Designing a minibinder against the nucleoid-associated protein DCP62_06685

One phenylalanine, in a loop at the far end of the target chain, is the only aromatic residue in this binding site. The rest is mostly helical surface, rich in methionine, leucine and glutamine. The target is DCP62_06685, a nucleoid-associated protein from Bacillota, and the binder has 94 residues.

Target sequence: MNIQQLMKQAQSMQSDMEKIERELNEKQTTVKNQGLAITMNGKHELVSVAIDPSLLTPENKEIIEDLMLLSINQATKAIQDERADKLGALTKGLNLPGFM

Starting binder: SSSYSREELVSIFQQLLDTIASRNPEVKEKLERANLPERLADAYLRHRSRGPEAVKEAFERVFEDVAREEGIDEREAERDQILFVATFFSALNA

Modelled complex:
């Protein structure tokens, strides 16, 4: 193992990681459920919420509350999963040579 | 083929940590307080005869244990883990 090459590789991987993180942070994910749509970015910030006006009745209070919880949790999980997939790809396809 | 002593491995892993974690000094300080380079060296030496997958898994467990012990945010610890593992095994293939 060449230490100079190892440190050069570390700097390259750090640069690749930064690029991936920027792309992930900027990406917007929209989740739609039964007339409610939310958009969340990769920093887990809500960008927009849209509610079909037909849902805006007092009778639908609990439905709207449930759809908000479902949609926010779905968006959060989708973003977390994509982050794990994209960052995990840095170790994908590594040739893991024998050490013995 | 190169065979490294424990002291050499600790030095190499410390240098790698200096490079990888330089962007978050607070996380780096916590990793060093937990003796991360020493624990990674021990994990390598303990598992090297079982193949590279065993070493990779051992490295990952060390990072997980240190993050839990030092209260490091899981996202930050996972980032450093991925960089360390990817860099180490990519350099071995070069």
């Amino acid at each position: 193992m060449n230490i100079q090459q190892l440190m050069k590789q570390a700097q390259s991987m750090q640069s690749d990681m930064e690029k991936i993180e920027r792309e992930l942070n900027e990406k917007q994910t929209t989740v739609k459920n039964q007339g409610l749509a939310i958009t969340m970015n990769g920093k887990h910030e809500l960008v927009s919420v849209a509610i079909d006006p037909s849902l805006l009745t007092p009778e639908n209070k609990e439905i709207i509350e449930d759809l908000m919880l479902l949609s926010i949790n779905q968006a959060t999980k989708a973003i977390q999963d994509e982050r794990a997939d994209k960052l995990g790809a840095l170790t994908k396809g590594l040739n893991l040579p024998g050490f013995m | 083929s190169s065979s490294y002593s424990r002291e050499e491995l600790v030095s190499i892993f410390q240098q790698l940590l200096d490079t990888i974690a330089s962007r978050n000094p607070e996380v780096k300080e916590k990793l060093e307080r937990a003796n991360l380079p020493e624990r990674l060296a021990d994990a390598y030496l303990r598992h090297r005869s079982r193949g590279p997958e065993a070493v990779k898994e051992a490295f990952e467990r060390v990072f997980e244990d240190v993050a839990r012990e030092e209260g490091i945010d899981e996202r930050e610890a996972e980032r450093d883990q991925i960089l360390f593992v990817a860099t180490f095994f990519s350099a071995l293939n070069a």

Every structure here is computed, as is every verdict on whether binding rises, falls or holds; nothing is measured. All mutations are in the binder. Each candidate is built on the running best and replaces it only if predicted to bind better.

1. Problem: Binder Tyr44 rests on target Phe99, and Leu83, in the binder's fifth helix, on target Met13, Gln14 and Met17. Is predicted binding better after Tyr44→Met and Leu83→Ala, or not? Solution: Not better; about the same, so the starting design stays. Met44 still reaches target Phe99, while Ala83 keeps only target Met17. Either the lost packing matters little or the two mutations offset each other.

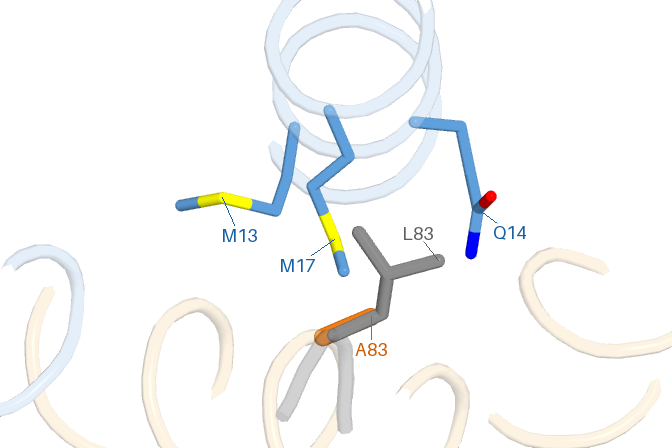
Leu83→Ala beside target Met13, Gln14 and Met17, with the old side chain gray, the new one orange and target residues blue. These views use one predicted model apiece and draw its polar contacts as dashes; the text follows the consensus of the predictions, so the two can differ.

2. Problem: In the binder's first helix, Thr19 lies against target Ala10, and Ile20 grazes target Ala10 and Gln14. Is the variant with Thr19→Val and Ile20→Phe predicted to bind worse than the running best? Solution: No, better, and both mutations are carried forward. Both new residues pack on target Ala10 and hydrogen-bond through their backbones to target Gln14, and Val19 also reaches target Gln11. Fuller nonpolar cover over the small alanine probably helps, though neither mutation can be credited alone.

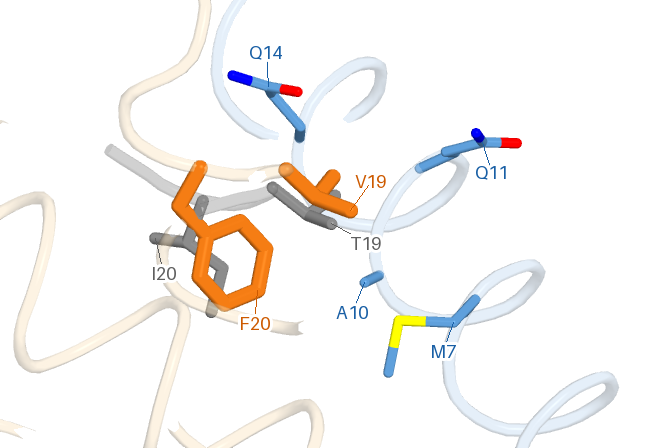
Thr19→Val and Ile20→Phe with target Met7, Ala10, Gln11 and Gln14.

3. Problem: In the fifth helix, binder Ala86 contacts target Met13 and Leu90, and binder Phe89 contacts target Leu94 and Phe99. How would you characterise the effect of Ala86→Pro and Phe89→Leu? Solution: Unfavourable: predicted binding suffers, and the model cannot place the binder reliably. Proline lacks the backbone NH a helix needs and may distort this one; losing the aromatic ring could also contribute.

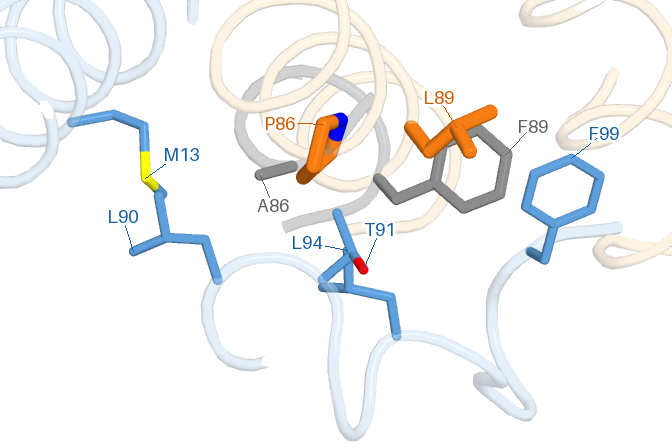
Ala86→Pro and Phe89→Leu, overlaid on the earlier design's pose, with target Met13, Leu90, Leu94 and Phe99.

4. Problem: Ile12, in the binder's first helix, packs against target Ile3. Does Ile12→Phe make the association less stable? Solution: Yes, the computed association is less stable. The ring meets target Met1 and Leu6 instead, and binder Leu16 and Ala86 lose their contacts with target Met7 and Leu90, respectively. The extra bulk seems to shift the neighbouring packing.

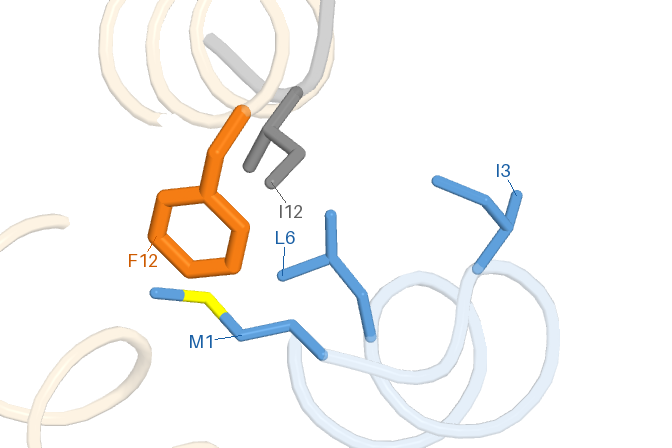
Ile12→Phe near target Met1, Ile3 and Leu6.

5. Problem: Binder Phe20 meets target Ala10 and Gln14, Val85 meets target Thr91, and Ala86 meets target Met13 and Leu90. Is it correct that Phe20→Ile, Val85→Trp and Ala86→Val together outperform the running best? Solution: Incorrect; the variant is predicted to underperform. Ile20 keeps the backbone hydrogen bond but loses target Ala10, Trp85 stays on target Thr91, and Val86 trades target Leu90 for Thr91. Binder Ile82 and Phe89 also lose leucine partners, so the large tryptophan may be crowding the helix, but the blame cannot be divided.

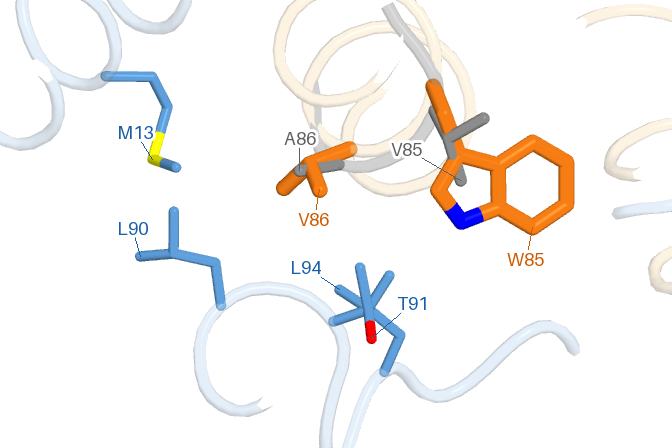
Ala86→Val and Val85→Trp with target Met13, Leu90, Thr91 and Leu94.

6. Problem: Binder Ser1 has no lasting target contact, Arg79 lies on target Met17 and forms a salt bridge with target Glu21, and Phe89 touches target Leu94 and Phe99. Do Ser1→Asn, Arg79→His and Phe89→Tyr make an improvement or a regression? Solution: A predicted regression. Asn1 remains free, His79 reduces the salt bridge to a hydrogen bond, and Tyr89 moves to target Thr91 and Lys92. Binder Tyr44 and Val55 also release target Phe99. Weaker charge pairing and a hydroxyl in a greasy patch are both plausible costs.

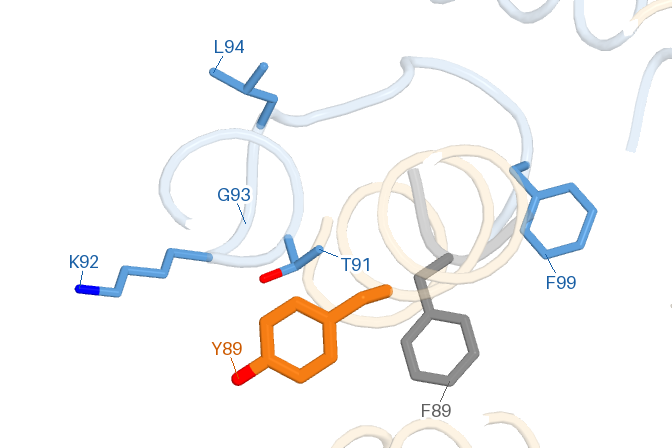
Phe89→Tyr with target Thr91, Lys92, Leu94 and Phe99.

7. Problem: Binder loop residue Arg23 pairs with target Glu18, Lys56 in the fourth helix brushes target Thr91, and Ala91 in the fifth sits on target Met1. Is predicted binding better after Arg23→Met, Lys56→Arg and Ala91→Ile, or not? Solution: Not; it is worse. Arg56 packs on target Thr91 and Ile91 adds target Leu6, but Met23 finds no stable partner. The lost salt bridge may outweigh these gains, or the larger Ile91 may disturb the target's N-terminus, where binder Tyr4 and Ile12 lose packing.

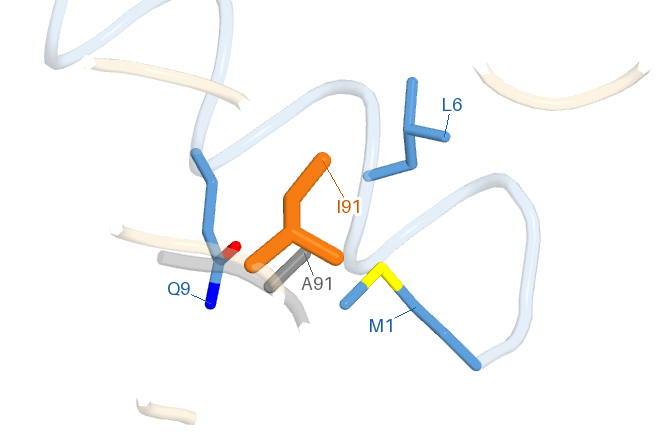
Ala91→Ile beside target Met1, Leu6 and Gln9.

8. Problem: Gln15, in the binder's first helix, touches target Met7, and binder Ala86 touches target Met13 and Leu90. Is the variant with Gln15→Arg and Ala86→Val predicted to bind worse than the running best? Solution: No, better, and it becomes the running best. Arg15 spans target Ile3 and Met7, presumably using its long hydrocarbon stem, while Val86 keeps both partners and adds target Thr91. Either could drive the gain. Val86 also appears in candidate 5, so a poor combination need not condemn each member.

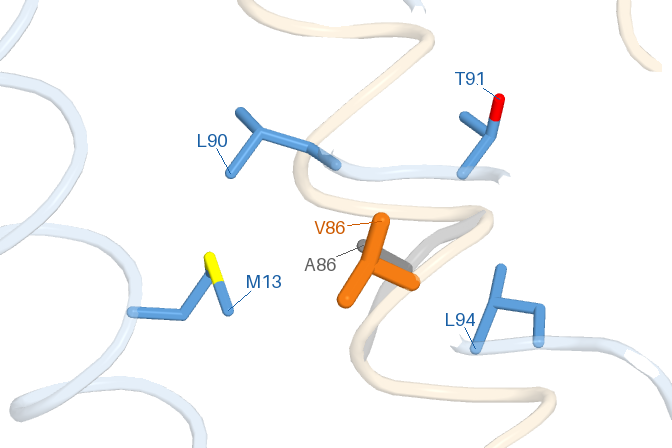
Ala86→Val with target Met13, Leu90, Thr91 and Leu94.

9. Problem: Binder Leu16 packs on target Leu6, Arg23 pairs with target Glu18, and Val85 skims target Leu94. What is the effect of Leu16→Lys, Arg23→Glu and Val85→Ala? Solution: Strongly unfavourable: predicted binding suffers badly, and no dependable arrangement of the complex emerges. Lys16 would bring a charge against a leucine, and Glu23 would face another glutamate. Either could be damaging, and the part played by Ala85 is unknown.

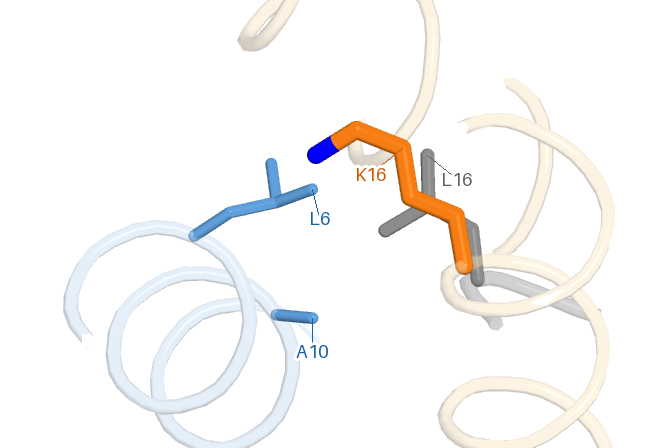
Leu16→Lys, overlaid on the earlier design's pose, with target Leu6 and Ala10.

10. Problem: Ala94, at the binder's C-terminus, only just reaches target Gln5. Does Ala94→Gln make the association less stable? Solution: No, computed stability is about the same, and the mutation is not kept. Gln94 hydrogen-bonds to target Gln5 and Gln9. At an exposed chain end, such bonds probably just replace bonds to water.

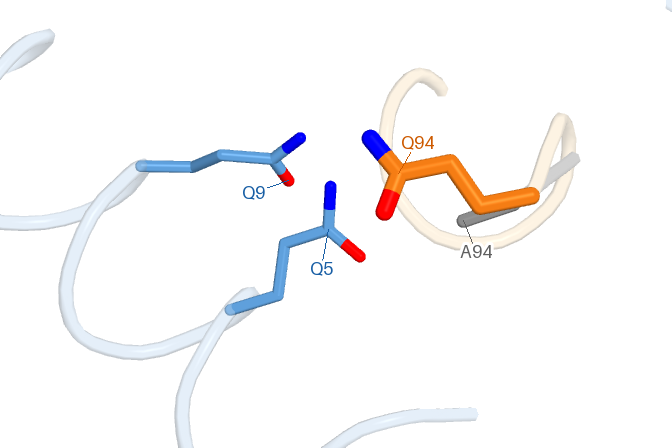
Ala94→Gln beside target Gln5 and Gln9.

11. Problem: Leu16, in the binder's first helix, lies against target Leu6. Is it correct that Leu16→Ile outperforms the running best? Solution: Incorrect; it underperforms in the prediction. Ile16 still touches target Leu6, but binder Arg15 loses target Met7 and binder Val19 loses its backbone hydrogen bond to target Gln14. Isoleucine branches closer to the backbone, which may alter how the helices fit despite its identical size.

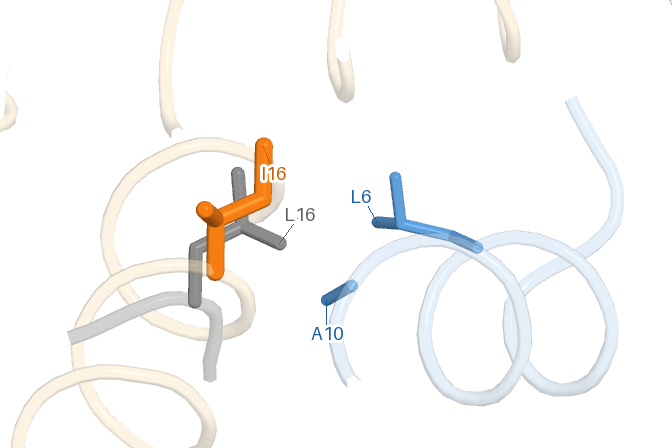
Leu16→Ile with target Leu6 and Ala10.

12. Problem: Binder Val19 contacts target Ala10, Gln11 and Gln14, Phe89 contacts target Leu94 and Leu96, and Ser90 grazes target Gln9 and Leu94. Do Val19→Ile, Phe89→Met and Ser90→His make an improvement or a regression? Solution: A regression in modelled binding. Ile19 adds target Met7 and His90 packs on target Leu94 and Phe99, but Met89 loses target Leu96, and binder Ile12, Arg15 and Pro52 each shed a contact. The missing ring at 89 is one suspect among three mutations.

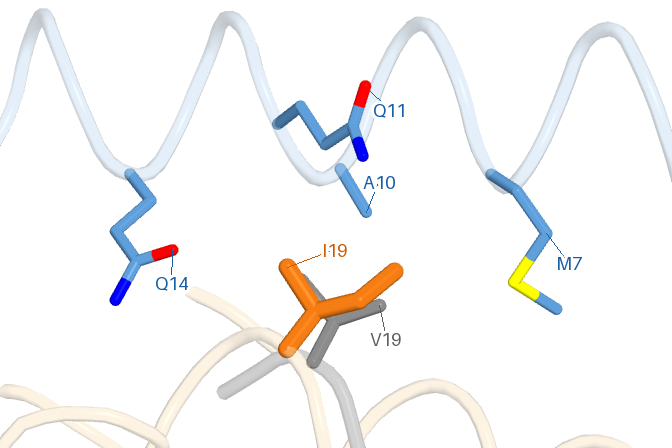
Val19→Ile with target Met7, Ala10, Gln11 and Gln14.

13. Problem: Late in the fifth helix, binder Phe89 rests on target Leu94 and Leu96, Ala91 on target Met1, and Leu92 on target Met1 and Phe99. Is predicted binding better after Phe89→Leu, Ala91→Ile and Leu92→Phe, or not? Solution: Not; it is far worse, and the binder's placement becomes uncertain. Everything remains hydrophobic, so shape is the likelier problem: one side chain shrinks while two grow within a single turn.

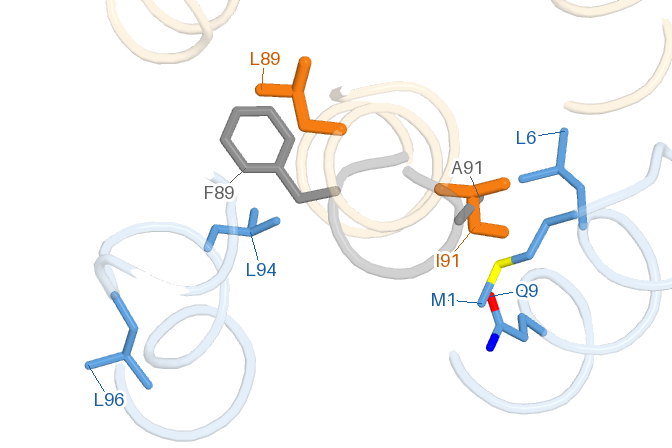
Ala91→Ile and Phe89→Leu with target Met1, Leu6, Gln9, Leu94 and Leu96.

14. Problem: Tyr4, in the binder's opening loop, packs on target Met1 and hydrogen-bonds to its backbone. Is the Tyr4→Leu variant predicted to bind worse than the running best? Solution: No, it is equivalent, and Tyr4 stays. Leu4 loses the hydrogen bond and hardly reaches target Met1, which suggests that this contact between two chain ends contributes little.

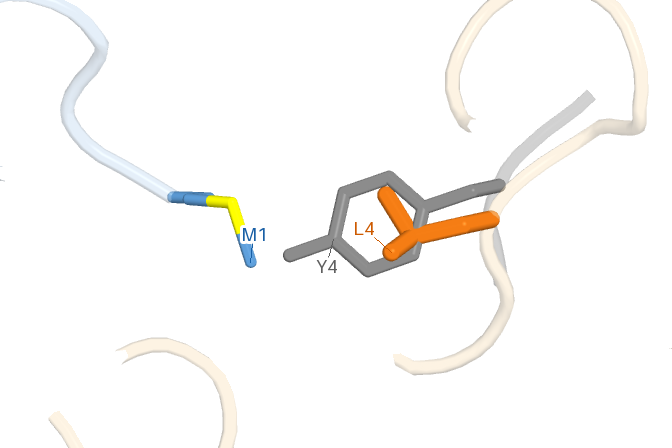
Tyr4→Leu beside target Met1.

15. Problem: Arg75, in the binder's fifth helix, lies against target Arg83, positive charge beside positive charge. Binder Val85 and Ala94 lightly touch target Leu94 and Gln5, respectively. How would you characterise the effect of Arg75→Asn, Val85→Thr and Ala94→Gln? Solution: Favourable: predicted binding improves, and all three are carried forward. Asn75 hydrogen-bonds to target Gln80 and, through its backbone, to target Arg83, while Thr85 and Gln94 make only glancing contacts. Relief of charge repulsion is a plausible contributor. Gln94 alone is neutral in candidate 10, but Asn75 and Thr85 are not separated here.

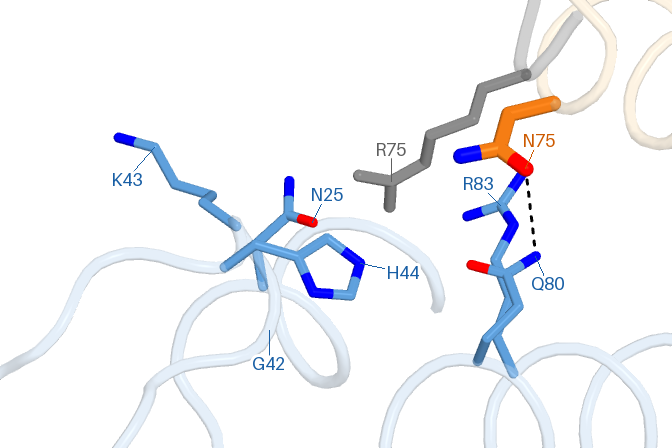
Arg75→Asn with target Asn25, His44, Gln80 and Arg83.

16. Problem: Ser90, in the binder's fifth helix, is at the edge of contact with target Leu96. Does Ser90→Arg make the association less stable? Solution: No, it is predicted to become more stable, and Arg90 joins the running best. The arginine only skims target Gln9 and Met13, so its own contacts do not explain the gain. The effect may be indirect: binder Pro52 gains target Asn95 and Leu96, and binder Phe89 gains target Asn95, while binder Tyr44 and Val55 leave target Phe99.

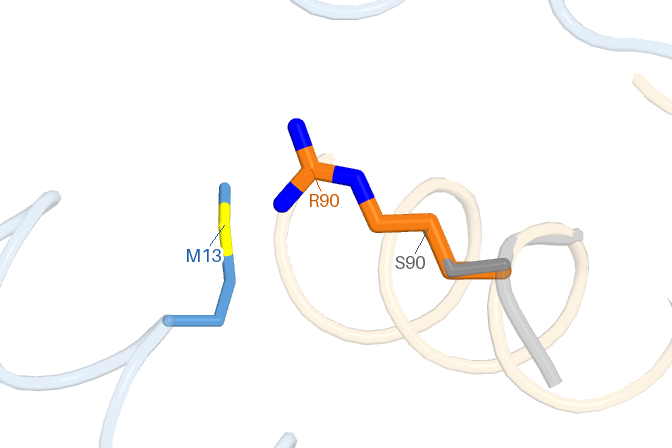
Ser90→Arg near target Met13.

17. Problem: Binder Phe89 now packs on target Leu94, Asn95 and Leu96. Is it correct that Phe89→Lys outperforms the running best? Solution: Incorrect; it is predicted to underperform by a wide margin. Lys89 touches target Leu94 and Phe99, while binder Pro52 loses target Asn95 and binder Lys56 loses its hydrogen bond to target Thr91. A flexible, charged chain probably cannot replace a broad nonpolar ring, consistent with the decline of every candidate that alters Phe89.

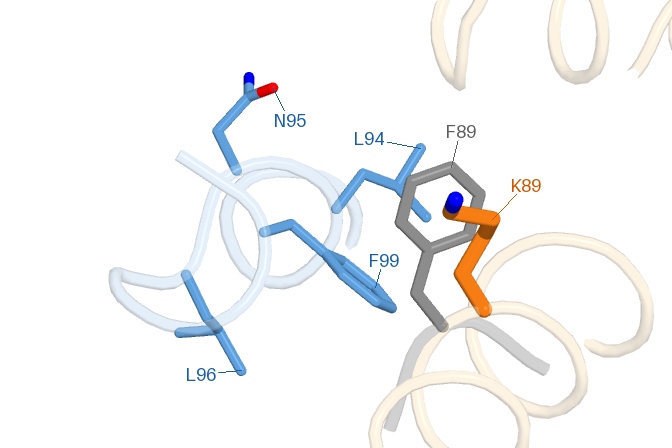
Phe89→Lys with target Leu94, Asn95, Leu96 and Phe99.

18. Problem: Binder Val86 nestles among target Met13, Leu90 and Thr91. Is Val86→Asp an improvement or a regression? Solution: A large predicted regression. Asp86 keeps target Met13 but exchanges the other two for target Leu94, and binder Pro52 and Lys56 again lose target Asn95 and Thr91. Stripping water from a carboxylate with no positive partner is probably costly.

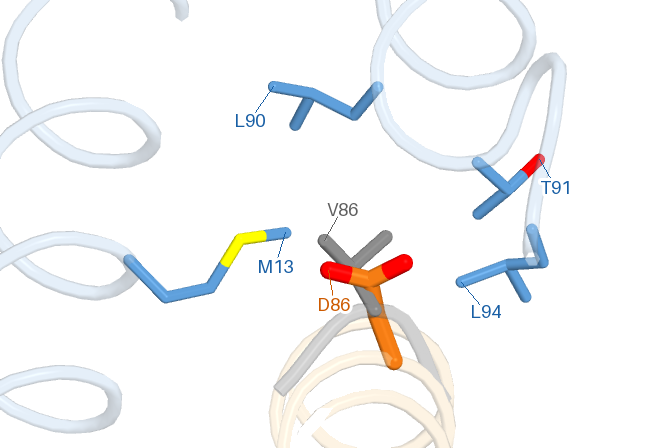
Val86→Asp with target Met13, Leu90, Thr91 and Leu94.

19. Problem: Binder Thr85 makes only a glancing contact with target Leu94. Is predicted binding better after Thr85→Val, or not? Solution: Not; it is worse, so Thr85 stays. Val85 packs on target Thr91, and binder Tyr44, Val55 and Phe89 gain target Phe99, while contacts with target Asn95 and Pro97 are lost. This reversal shows that threonine is favoured over valine in this design, perhaps through how the target's tail settles, though its own contacts do not say why.

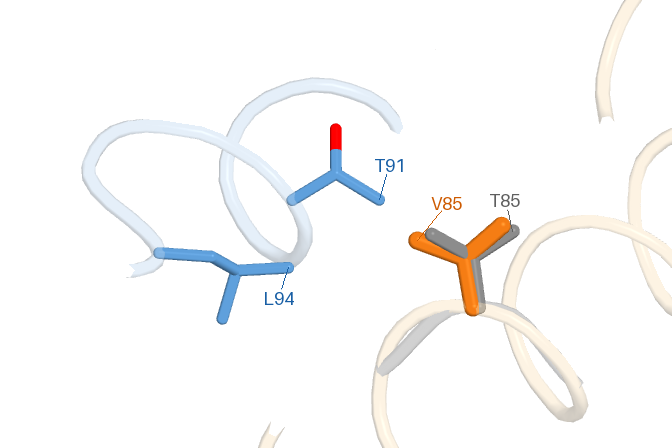
Thr85→Val with target Thr91 and Leu94.

The best design overall is candidate 16, which carries Gln15→Arg, Thr19→Val, Ile20→Phe, Arg75→Asn, Val85→Thr, Ala86→Val, Ser90→Arg and Ala94→Gln. It is predicted to bind far better than the starting design, and its interface is modelled with confidence.

Its sequence: SSSYSREELVSIFQRLLDVFASRNPEVKEKLERANLPERLADAYLRHRSRGPEAVKEAFERVFEDVAREEGIDENEAERDQILFTVTFFRALNQ

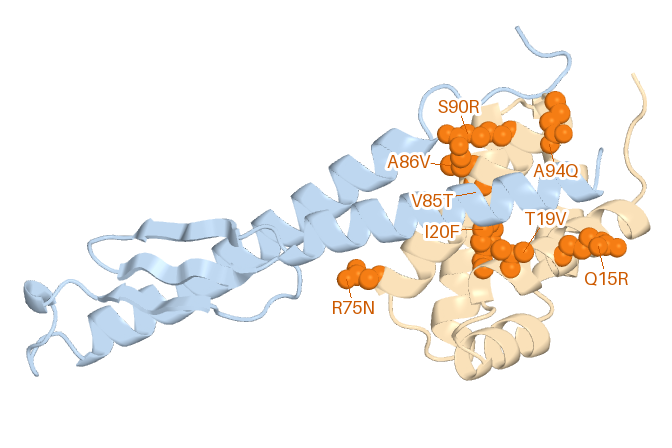
The whole final complex, with the target pale blue, the binder pale orange and side chains that differ from the start as orange spheres.

What, then, does this target want? The predictions favour a hydrophobic face built from the binder's first and fifth helices. The clearest preferences are Phe89 against target Leu94 to Leu96, and a small nonpolar residue such as Val86 among target Met13, Leu90 and Thr91. On the first helix, they favour Ile12 over phenylalanine and Leu16 over isoleucine, with Val19 and Phe20 together covering target Ala10 and Arg15 lying across target Ile3 and Met7.

Around that core, the predictions favour binder Arg23 and Arg79 opposite target Glu18 and Glu21, and neutral Asn75 beside target Arg83, although these are tested only in combinations. Binder Thr85 and Arg90 each help despite little direct contact, whereas the mutations at binder positions 4 and 94 make little difference alone. The predictions count against charge at binder positions 86 and 89 and, less certainly, against charge at 16, proline within the fifth helix, added bulk at 91 and 92, and like charges facing each other.